The target was a DUF5348 domain-containing protein from Bacillota bacteria. Its binding site spanned several strands and adjoining loops, mixing hydrophobic side chains with charged ones.

Target sequence: MHHVHQLVYCPSSKRWHAYEGENYCCPILAGDVICIRVQDRYFPARVERDTRWYLLIGDDKFVLHPKQKYDTILLF

Starting antibody Fv: VH: EVQLQQSGAELVKPGSSVKISCKTSGDTFKFSTMNWVKQSHGKSLEWIGNIDLGNGRTRYNQKFKGKATLTVDKSSSTAYIQLNSLTSEDSAVYYCARWIYYAEDGQFGLKVYWGQGTTLTVSS VL: DIVMTQSPASLSASVGDTVTITCRASEFIYNRLTWYQQKQGGSPQLLVYAASNLADAVPSRFSGSGSGTQFSLKINRLQPEDFGTYYCQHFYNHRQAFGGGTKLEIK

Here is the predicted structure of the unmutated complex.
């Protein structure tokens, strides 16, 4: 059973972290593969970082905005 | 369905090098890595390293740096491990294992496919 | 390096028993842990990923639990086909290591 997590940016660690409700799960590392929710569907994405955090969804690059929260299903 | 086919057993002399192949089939290389694992007789599994099948990026267990070199040839869908300066301590079964992260039709997870293993014997 | 300490090293149990195998990580690895089964003469097979998710086609009598540094694999109602060696493996922060293995012998 896979649970939906919420990704939240942590400015002090400069990393995204996953939560299930209020329960902390784990940090997200560059190179991780997750499923990200876009509207009502989930898509596989690779998490990457250069100067900014972004997702690769297919051939498309989506910058993760630190003040946004994202729904995800973790694949790890 | 992903299949991994490794090259056959090797009997080699100390000091030589060997290259073991692992042919994978039937999919794109997105979201997958090829991992290499050593198992000496009667012993635990040891992770050697992996290679990202999409972009060729390698990661090595520090213990195997200088011993092992991982490569991939996308045109033949084949990953390789080269082992150098062989000694009897390199005698083992070597496995390739492909990690594939998937997300389709509401199904999510990790699949790990293993090759059949390649026995390497290093003897005089 | 993150060391995985697996216990027990060997275990004898009867068909129908419930057994638990443990794995301890030397550093916090969150849920970045897999369990494998390796039968005599075969390649390892994935049982559990992300500490608690059953891999495809794995019987529900297998379950994984734990997070952080302490993890367990539980096998309920042991069957004759459950003979073999069980390994945990971490894959945290681009590194990987296996535990030493647990040989399960059915008497």
């Amino acid at each position: 059973m896979h649970h939906v997590h919420q990704l939240v940016y942590c400015p002090s660690s400069k990393r995204w972290h996953a939560y299930e409700g209020e329960n902390y799960c784990c940090p997200i590392l560059a190179g991780d593969v997750i499923c990200i929710r876009v509207q009502d569907r989930y898509f596989p994405a690779r998490v990457e970082r250069d100067t900014r955090w972004y997702l690769l969804i297919g051939d498309d690059k989506f910058v993760l905005h630190p003040k946004q929260k994202y729904d995800t299903i973790l694949l790890f | 369905e992903v299949q991994l086919q490794q090259s056959g057993a090797e009997l080699v002399k100390p000091g030589s090098s060997v290259k073991i192949s692992c042919k994978t089939s039937g999919d794109t290389f997105k979201f997958s890595t090829m991992n290499w694992v050593k198992q000496s007789h009667g012993k635990s599994l040891e992770w050697i390293g992996n290679i990202d099948l999409g972009n060729g990026r390698t990661r090595y267990n520090q213990k195997f740096k200088g011993k092992a070199t991982l490569t991939v040839d996308k045109s033949s869908s084949t990953a390789y491990i080269q082992l150098n300066s062989l000694t009897s301590e390199d005698s083992a079964v070597y496995y390739c294992a492909r990690w594939i992260y998937y997300a389709e039709d509401g199904q999510f997870g990790l699949k790990v496919y293993w090759g059949q293993g390649t026995t390497l014997t290093v003897s005089s | 390096d993150i060391v995985m300490t697996q216990s027990p090293a060997s275990l004898s149990a009867s068909v129908g028993d419930t057994v638990t195998i443990t794995c301890r990580a030397s550093e916090f690895i969150y849920n970045r842990l897999t369990w494998y089964q390796q039968k005599q003469g075969g390649s390892p097979q994935l049982l559990v990923y992300a500490a608690s998710n059953l891999a495809d086609a794995v019987p529900s009598r297998f379950s994984g639990s734990g997070s952080g540094t302490q993890f367990s694999l539980k096998i309920n109602r042991l069957q004759p086909e459950d003979f073999g060696t069980y390994y945990c493996q971490h894959f945290y922060n681009h590194r990987q290591a296996f535990g030493g293995g647990t040989k399960l012998e059915i008497k």

None of these antibodies was made or assayed; all structures and binding effects were computed. Residues are numbered sequentially along each chain, not by an antibody scheme. Each mutant was built on and compared with the baseline, the best design so far.

## Mutant 1

Alanine went in place of heavy-chain Gly109, glycine in place of light-chain Tyr30, and valine in place of light-chain Ala50. Gly109 had grazed target Leu75, Tyr30 lay against target Cys26 and Pro27, and Ala50 met target Phe76.

The combination was expected to hurt. The antibody shifted, leaving Gly30 brushing target Glu20 and Val50 against target His2. Losing the tyrosine ring may have contributed.

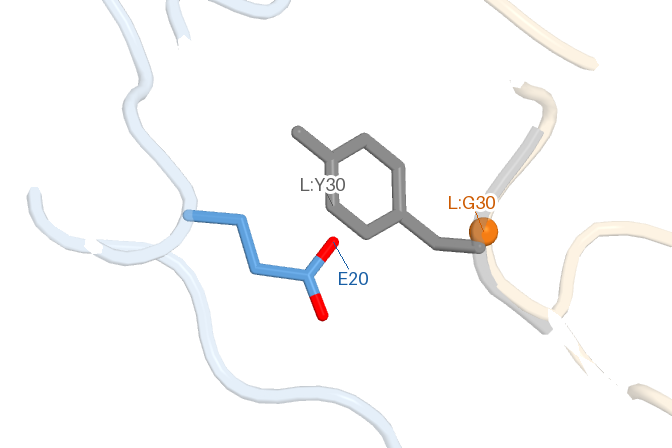
Glycine (new, orange) in place of light-chain Tyr30 (old, gray, overlaid on the new pose), near target Glu20 (blue). Dashes in these pictures mark polar contacts in a single prediction; the text follows the consensus of the predictions, so the two can differ.

## Mutant 2

This mutant carried isoleucine in place of heavy-chain Phe31, phenylalanine in place of heavy-chain Asp52, and threonine in place of light-chain Tyr30. Phe31 had covered target Val33 and Pro44 through Arg46, while Asp52 formed a salt bridge with that arginine.

These substitutions were expected to hurt badly, and no reliable pose emerged. Giving up a charge pair and two rings was perhaps too much.

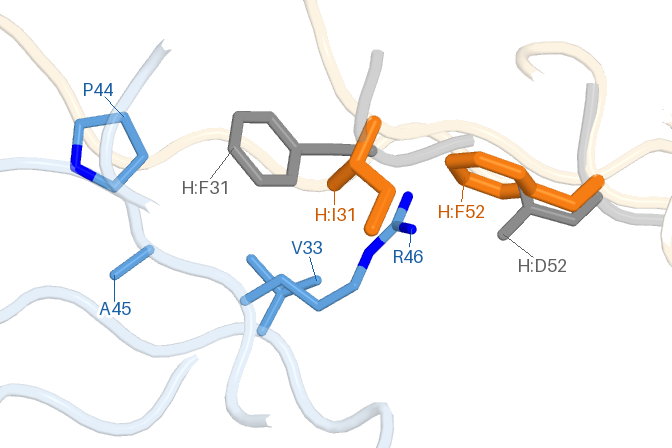
Isoleucine and phenylalanine in place of heavy-chain Phe31 and Asp52, overlaid on the earlier pose near target Pro44 and Arg46.

## Mutant 3

The light chain took leucine in place of both Tyr30 and Arg32, and isoleucine in place of Asn93, which had skimmed target Leu29. Arg32 had paired with target Asp32, hydrogen-bonded to the target's Pro27 backbone, and leaned on its Leu29 and Phe76.

This was expected to hurt severely, with the pose left uncertain. Leucine cannot supply arginine's polar bonds, one plausible cause.

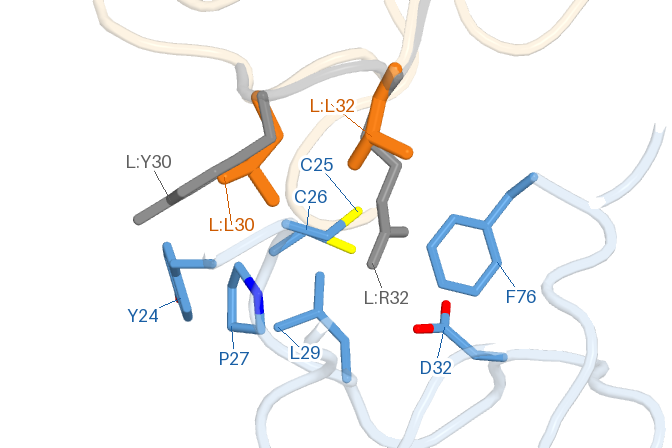
Leucines in place of light-chain Tyr30 and Arg32, overlaid on the earlier pose near target Pro27 and Asp32.

## Mutant 4

Asparagine in place of light-chain Tyr30 changed only the side chain resting on target Cys26 and Pro27.

That alone was expected to hurt greatly, and the antibody could not be placed confidently. A small amide probably cannot replace the ring's broad packing surface.

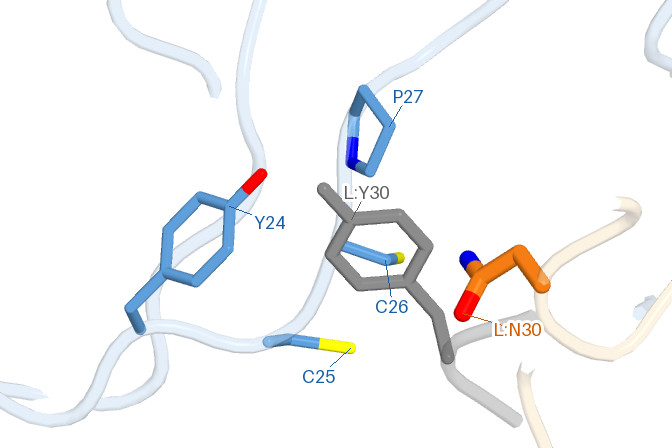
Asparagine in place of light-chain Tyr30, beside target Tyr24 through Pro27.

## Mutant 5

Next came valine alone in place of light-chain Ala50, a neighbor of target Phe76.

It was expected to hurt. Yet valine reached both target Leu75 and Phe76, and heavy-chain Tyr101 also met Phe76, so the contacts did not explain the setback.

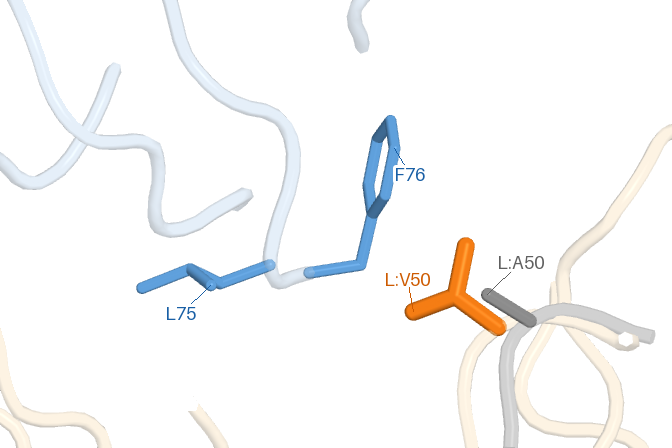
Valine in place of light-chain Ala50, beside target Leu75 and Phe76.

## Mutant 6

Aspartate went in place of heavy-chain Thr33, which had no lasting contact with the target.

The substitution was expected to help, and it entered the baseline. Asp33 formed a salt bridge with target Arg46, already the partner of heavy-chain Asp52. Arginine can engage two carboxylates at once, which likely outweighed some packing lost elsewhere.

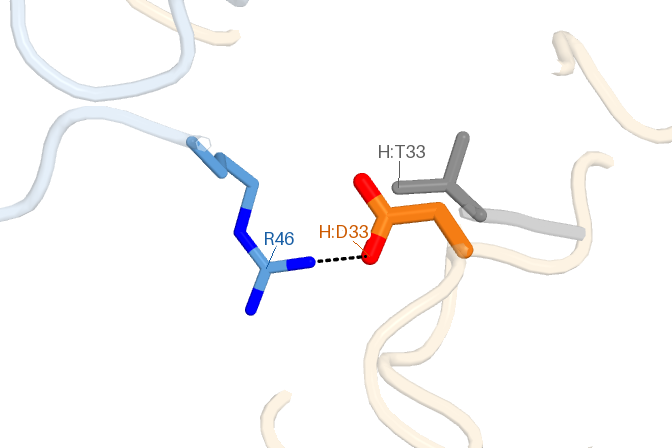
Aspartate in place of heavy-chain Thr33, near target Arg46, with the old binder overlaid on the new pose.

## Mutant 7

Valine in place of heavy-chain Phe31 came with lysine in place of light-chain Asn31. Phe31 by now rested on target Gly58 and Asp59, and Asn31 grazed target Phe76.

Expected to help, the pair was carried forward. Val31 settled against target Pro44, Ala45 and Arg46, while Lys31 stayed peripheral. The compact valine may have fitted better, though its effect was not isolated.

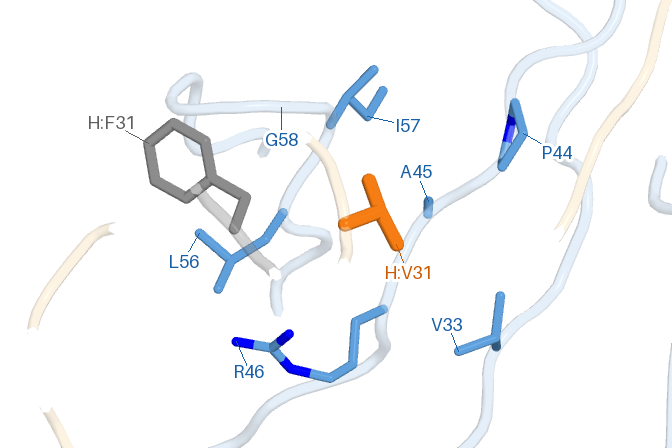
Valine in place of heavy-chain Phe31, near target Pro44, Ala45, Arg46 and Gly58.

## Mutant 8

The heavy chain received isoleucine in place of Ala103 and leucine in place of Phe108. Both originals had touched target Cys35 and Tyr42, with Ala103 also reaching the target's Pro44, and Phe108 its His2 and Ile73.

Together they were expected to hurt. Ile103 traded target Pro44 for Phe43, and Leu108 traded target Tyr42 for Leu75. Both remained hydrophobic, suggesting that shape mattered here.

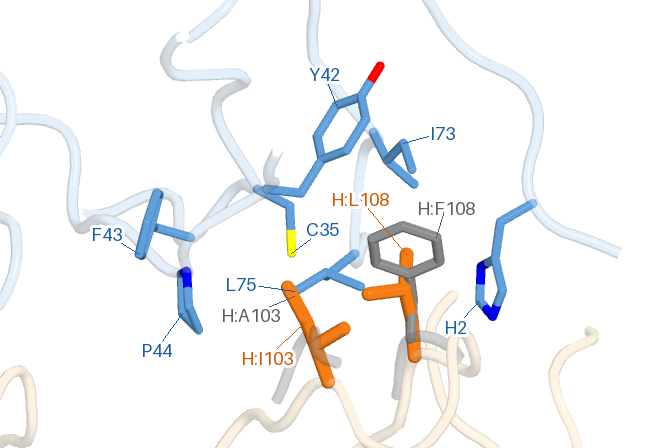
Isoleucine and leucine in place of heavy-chain Ala103 and Phe108, around target Cys35 and Tyr42.

## Mutant 9

Threonine went in place of heavy-chain Lys30, which had no regular target partner.

It was expected to make little difference, and the baseline stood. Thr30 only brushed target Gly58, probably too lightly to matter.

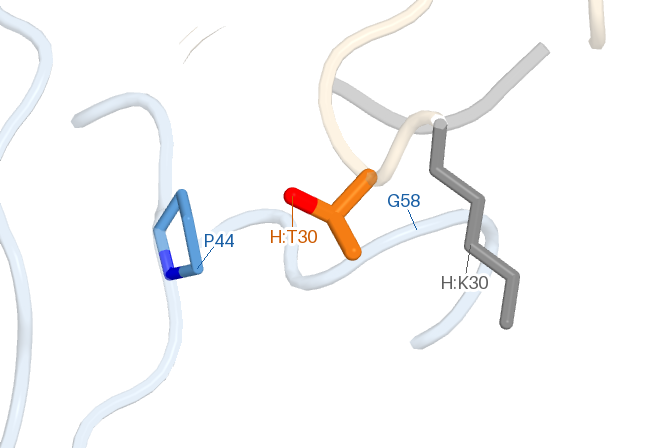
Threonine in place of heavy-chain Lys30, near target Pro44 and Gly58.

## Mutant 10

This mutant combined threonine in place of both heavy-chain Lys30 and Gln107, serine in place of heavy-chain Gly109, and proline in place of light-chain His94. Only His94 had been closely engaged, lying against target Ala30 and hydrogen-bonding to target Glu48 and the Gly31 backbone.

The set was expected to help and became the baseline. Pro94 gave up those contacts, but heavy-chain Arg57 formed a salt bridge with target Glu48, and heavy-chain Tyr101 reached target Pro44. The benefit may therefore have been indirect.

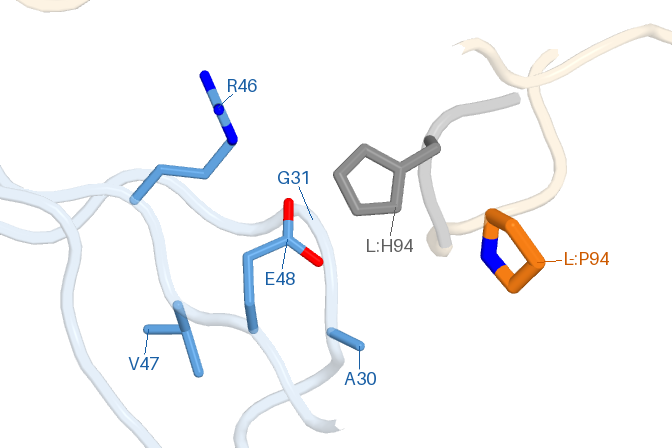
Proline in place of light-chain His94, near target Ala30, Gly31 and Glu48.

## Mutant 11

Tyrosine went in place of heavy-chain Val31, glutamate in place of light-chain Lys31, and phenylalanine in place of light-chain Tyr92. Val31 had covered target Val33, Pro44 and Ala45, Lys31 skimmed target Phe76, and Tyr92 met target Leu29.

The trio was expected to hurt. Although Phe92 added target Pro27, Tyr31 scarcely reached even Pro44, hinting that a large ring suited that patch poorly.

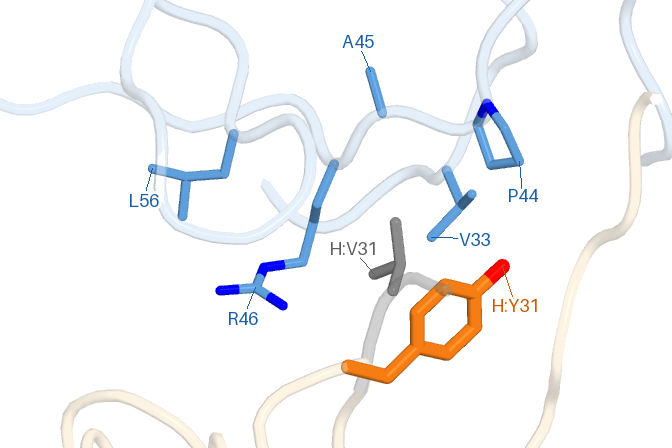
Tyrosine in place of heavy-chain Val31, near target Val33, Pro44 and Ala45.

## Mutant 12

Tyrosine stood in place of both heavy-chain Asp52 and light-chain Arg32, the respective partners of target Arg46 and Asp32. Arginine went in place of heavy-chain Tyr101, which had spanned target Val33, Pro44 and Leu75.

The changes were expected to hurt sharply and gave no dependable pose. Removing two salt bridges while putting a charge on a hydrophobic patch was a likely cause.

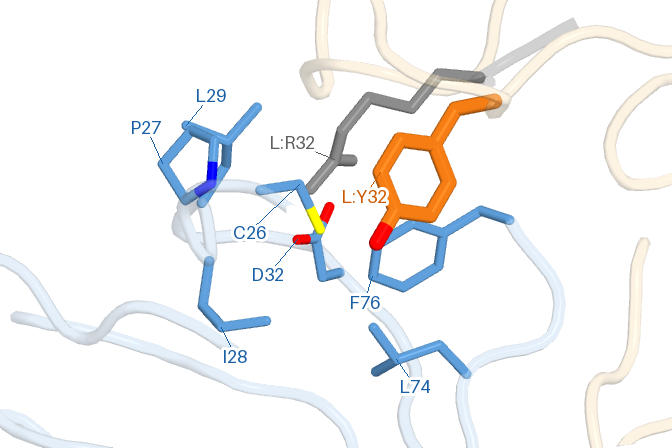
Tyrosine in place of light-chain Arg32, overlaid on the earlier pose near target Pro27, Asp32 and Phe76.

## Mutant 13

Arginine went in place of light-chain Gln96, which made no sustained target contact.

It was expected neither to help nor to hurt, and was not kept. The arginine likewise found no target partner, presumably leaving its charge unused.

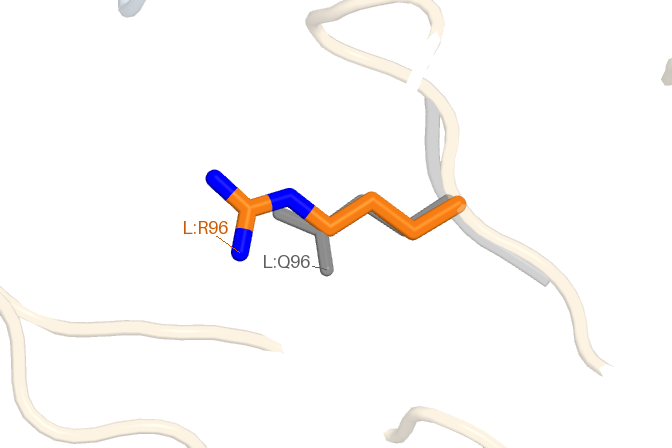
Arginine in place of light-chain Gln96, with no target residue close enough to draw.

## Mutant 14

Isoleucine in place of light-chain Tyr49 altered a framework residue that hydrogen-bonded to target His2 and rested on target Leu75.

Predicted binding held about level, so the baseline remained. Ile49 lost the bond and merely grazed Leu75, but new packing by heavy-chain Thr107 and Phe108 may have compensated.

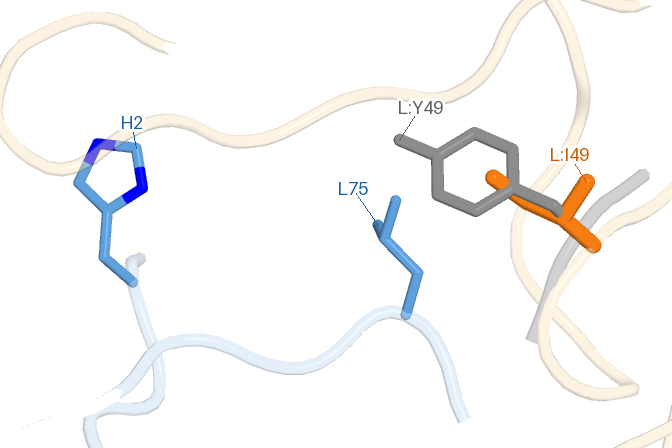
Isoleucine in place of light-chain Tyr49, near target His2 and Leu75.

## Mutant 15

Leucine went in place of heavy-chain Ala103, arginine in place of light-chain Lys31, and phenylalanine in place of light-chain Asn93. Ala103 had met target Cys35, Tyr42 and Pro44, Lys31 grazed target Phe76, and Asn93 touched target Leu29 and hydrogen-bonded to target Asp32.

This mutant was expected to hurt. Arg31 gained packing against Phe76, but Phe93 lost the hydrogen bond and Leu103, like isoleucine earlier, lost Pro44. Either loss could have mattered.

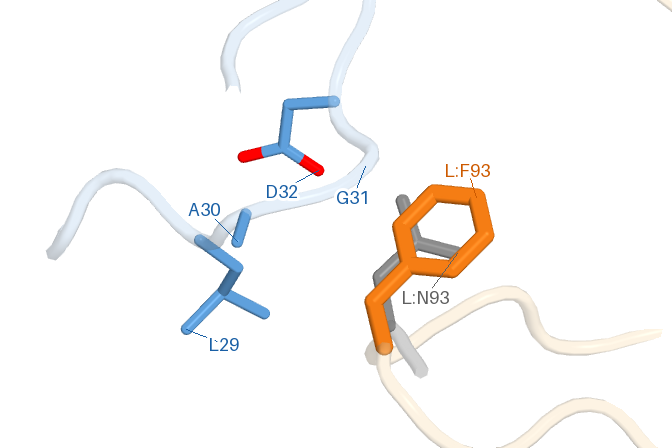
Phenylalanine in place of light-chain Asn93, beside target Leu29 through Asp32.

## Mutant 16

Isoleucine went in place of heavy-chain Val112, phenylalanine in place of light-chain Leu33, and threonine in place of light-chain Arg95. None of the originals consistently touched the target.

The substitutions were expected to help and joined the baseline. They too stayed out of contact, but heavy-chain Phe108 gained a backbone hydrogen bond to target His2, heavy-chain Leu110 met target Leu75, and light-chain Tyr30 reached target Cys25. The binding loops may have been subtly repositioned.

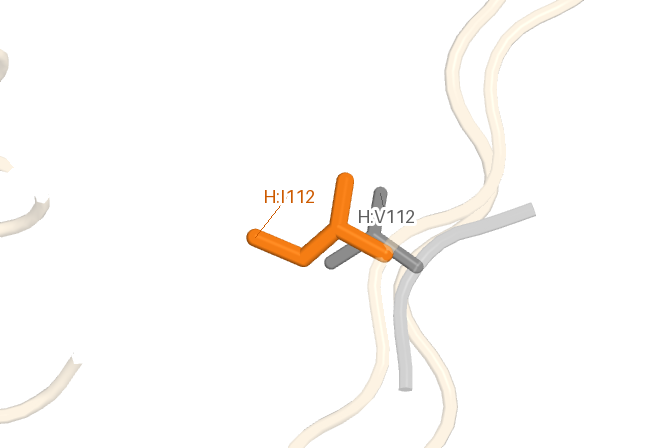
Isoleucine in place of heavy-chain Val112, with no target residue near enough to show.

## Mutant 17

The light chain took isoleucine in place of Arg32 and histidine in place of Asn93. Both originals had touched target Leu29 and bonded to target Asp32.

The pair was expected to hurt considerably. His93 preserved asparagine's contacts, whereas Ile32 kept only target Phe76, losing the salt bridge and the bond to target Pro27. That made arginine's removal the likelier cause.

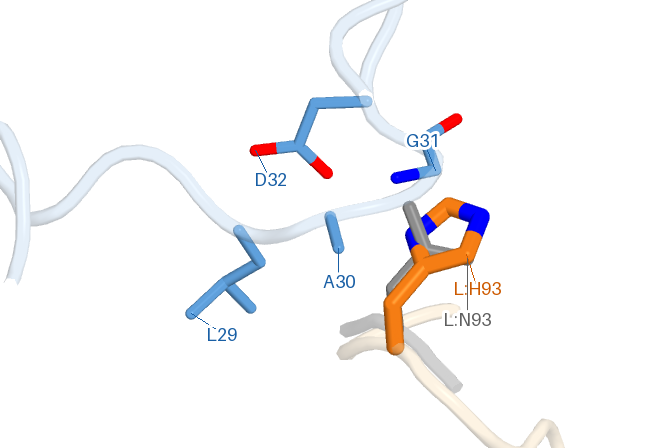
Histidine in place of light-chain Asn93, near target Leu29, Gly31 and Asp32.

## What this target wants

Mutant 16 was the best design, with a confidently modelled interface and far better predicted binding than the start. It accumulated the substitutions of mutants 6, 7, 10 and 16.

Final sequence: VH: EVQLQQSGAELVKPGSSVKISCKTSGDTFTVSDMNWVKQSHGKSLEWIGNIDLGNGRTRYNQKFKGKATLTVDKSSSTAYIQLNSLTSEDSAVYYCARWIYYAEDGTFSLKIYWGQGTTLTVSS VL: DIVMTQSPASLSASVGDTVTITCRASEFIYKRFTWYQQKQGGSPQLLVYAASNLADAVPSRFSGSGSGTQFSLKINRLQPEDFGTYYCQHFYNPTQAFGGGTKLEIK

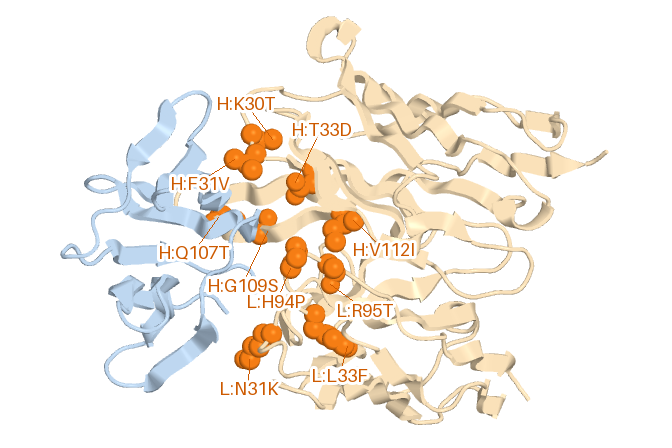
The final complex, with the target pale blue, the antibody pale orange, and side chains that differ from the start as orange spheres.

The predictions favored matched charges: heavy-chain Asp33 and Asp52 around target Arg46, heavy-chain Arg57 against target Glu48, and light-chain Arg32 against target Asp32, supported by a hydrogen bond from light-chain Asn93.

They also favored aromatic rings on the hydrophobic surfaces: light-chain Tyr30 along target Tyr24 through Pro27, heavy-chain Tyr101 over target Val33, Pro44 and Leu75, and heavy-chain Phe108 against target Cys35, Tyr42 and Ile73. Small side chains fared best at heavy-chain Val31 and Ala103, beside target Pro44, and at light-chain Ala50, beside target Phe76. Many of these preferences rested on grouped substitutions, so they remain inferences.

The modelled results argued against replacing light-chain Tyr30 or Arg32, removing the acids around target Arg46, or enlarging those small residues just to add contact. With these anchors in place, they favored exploring nearby loop positions that hardly touch the target.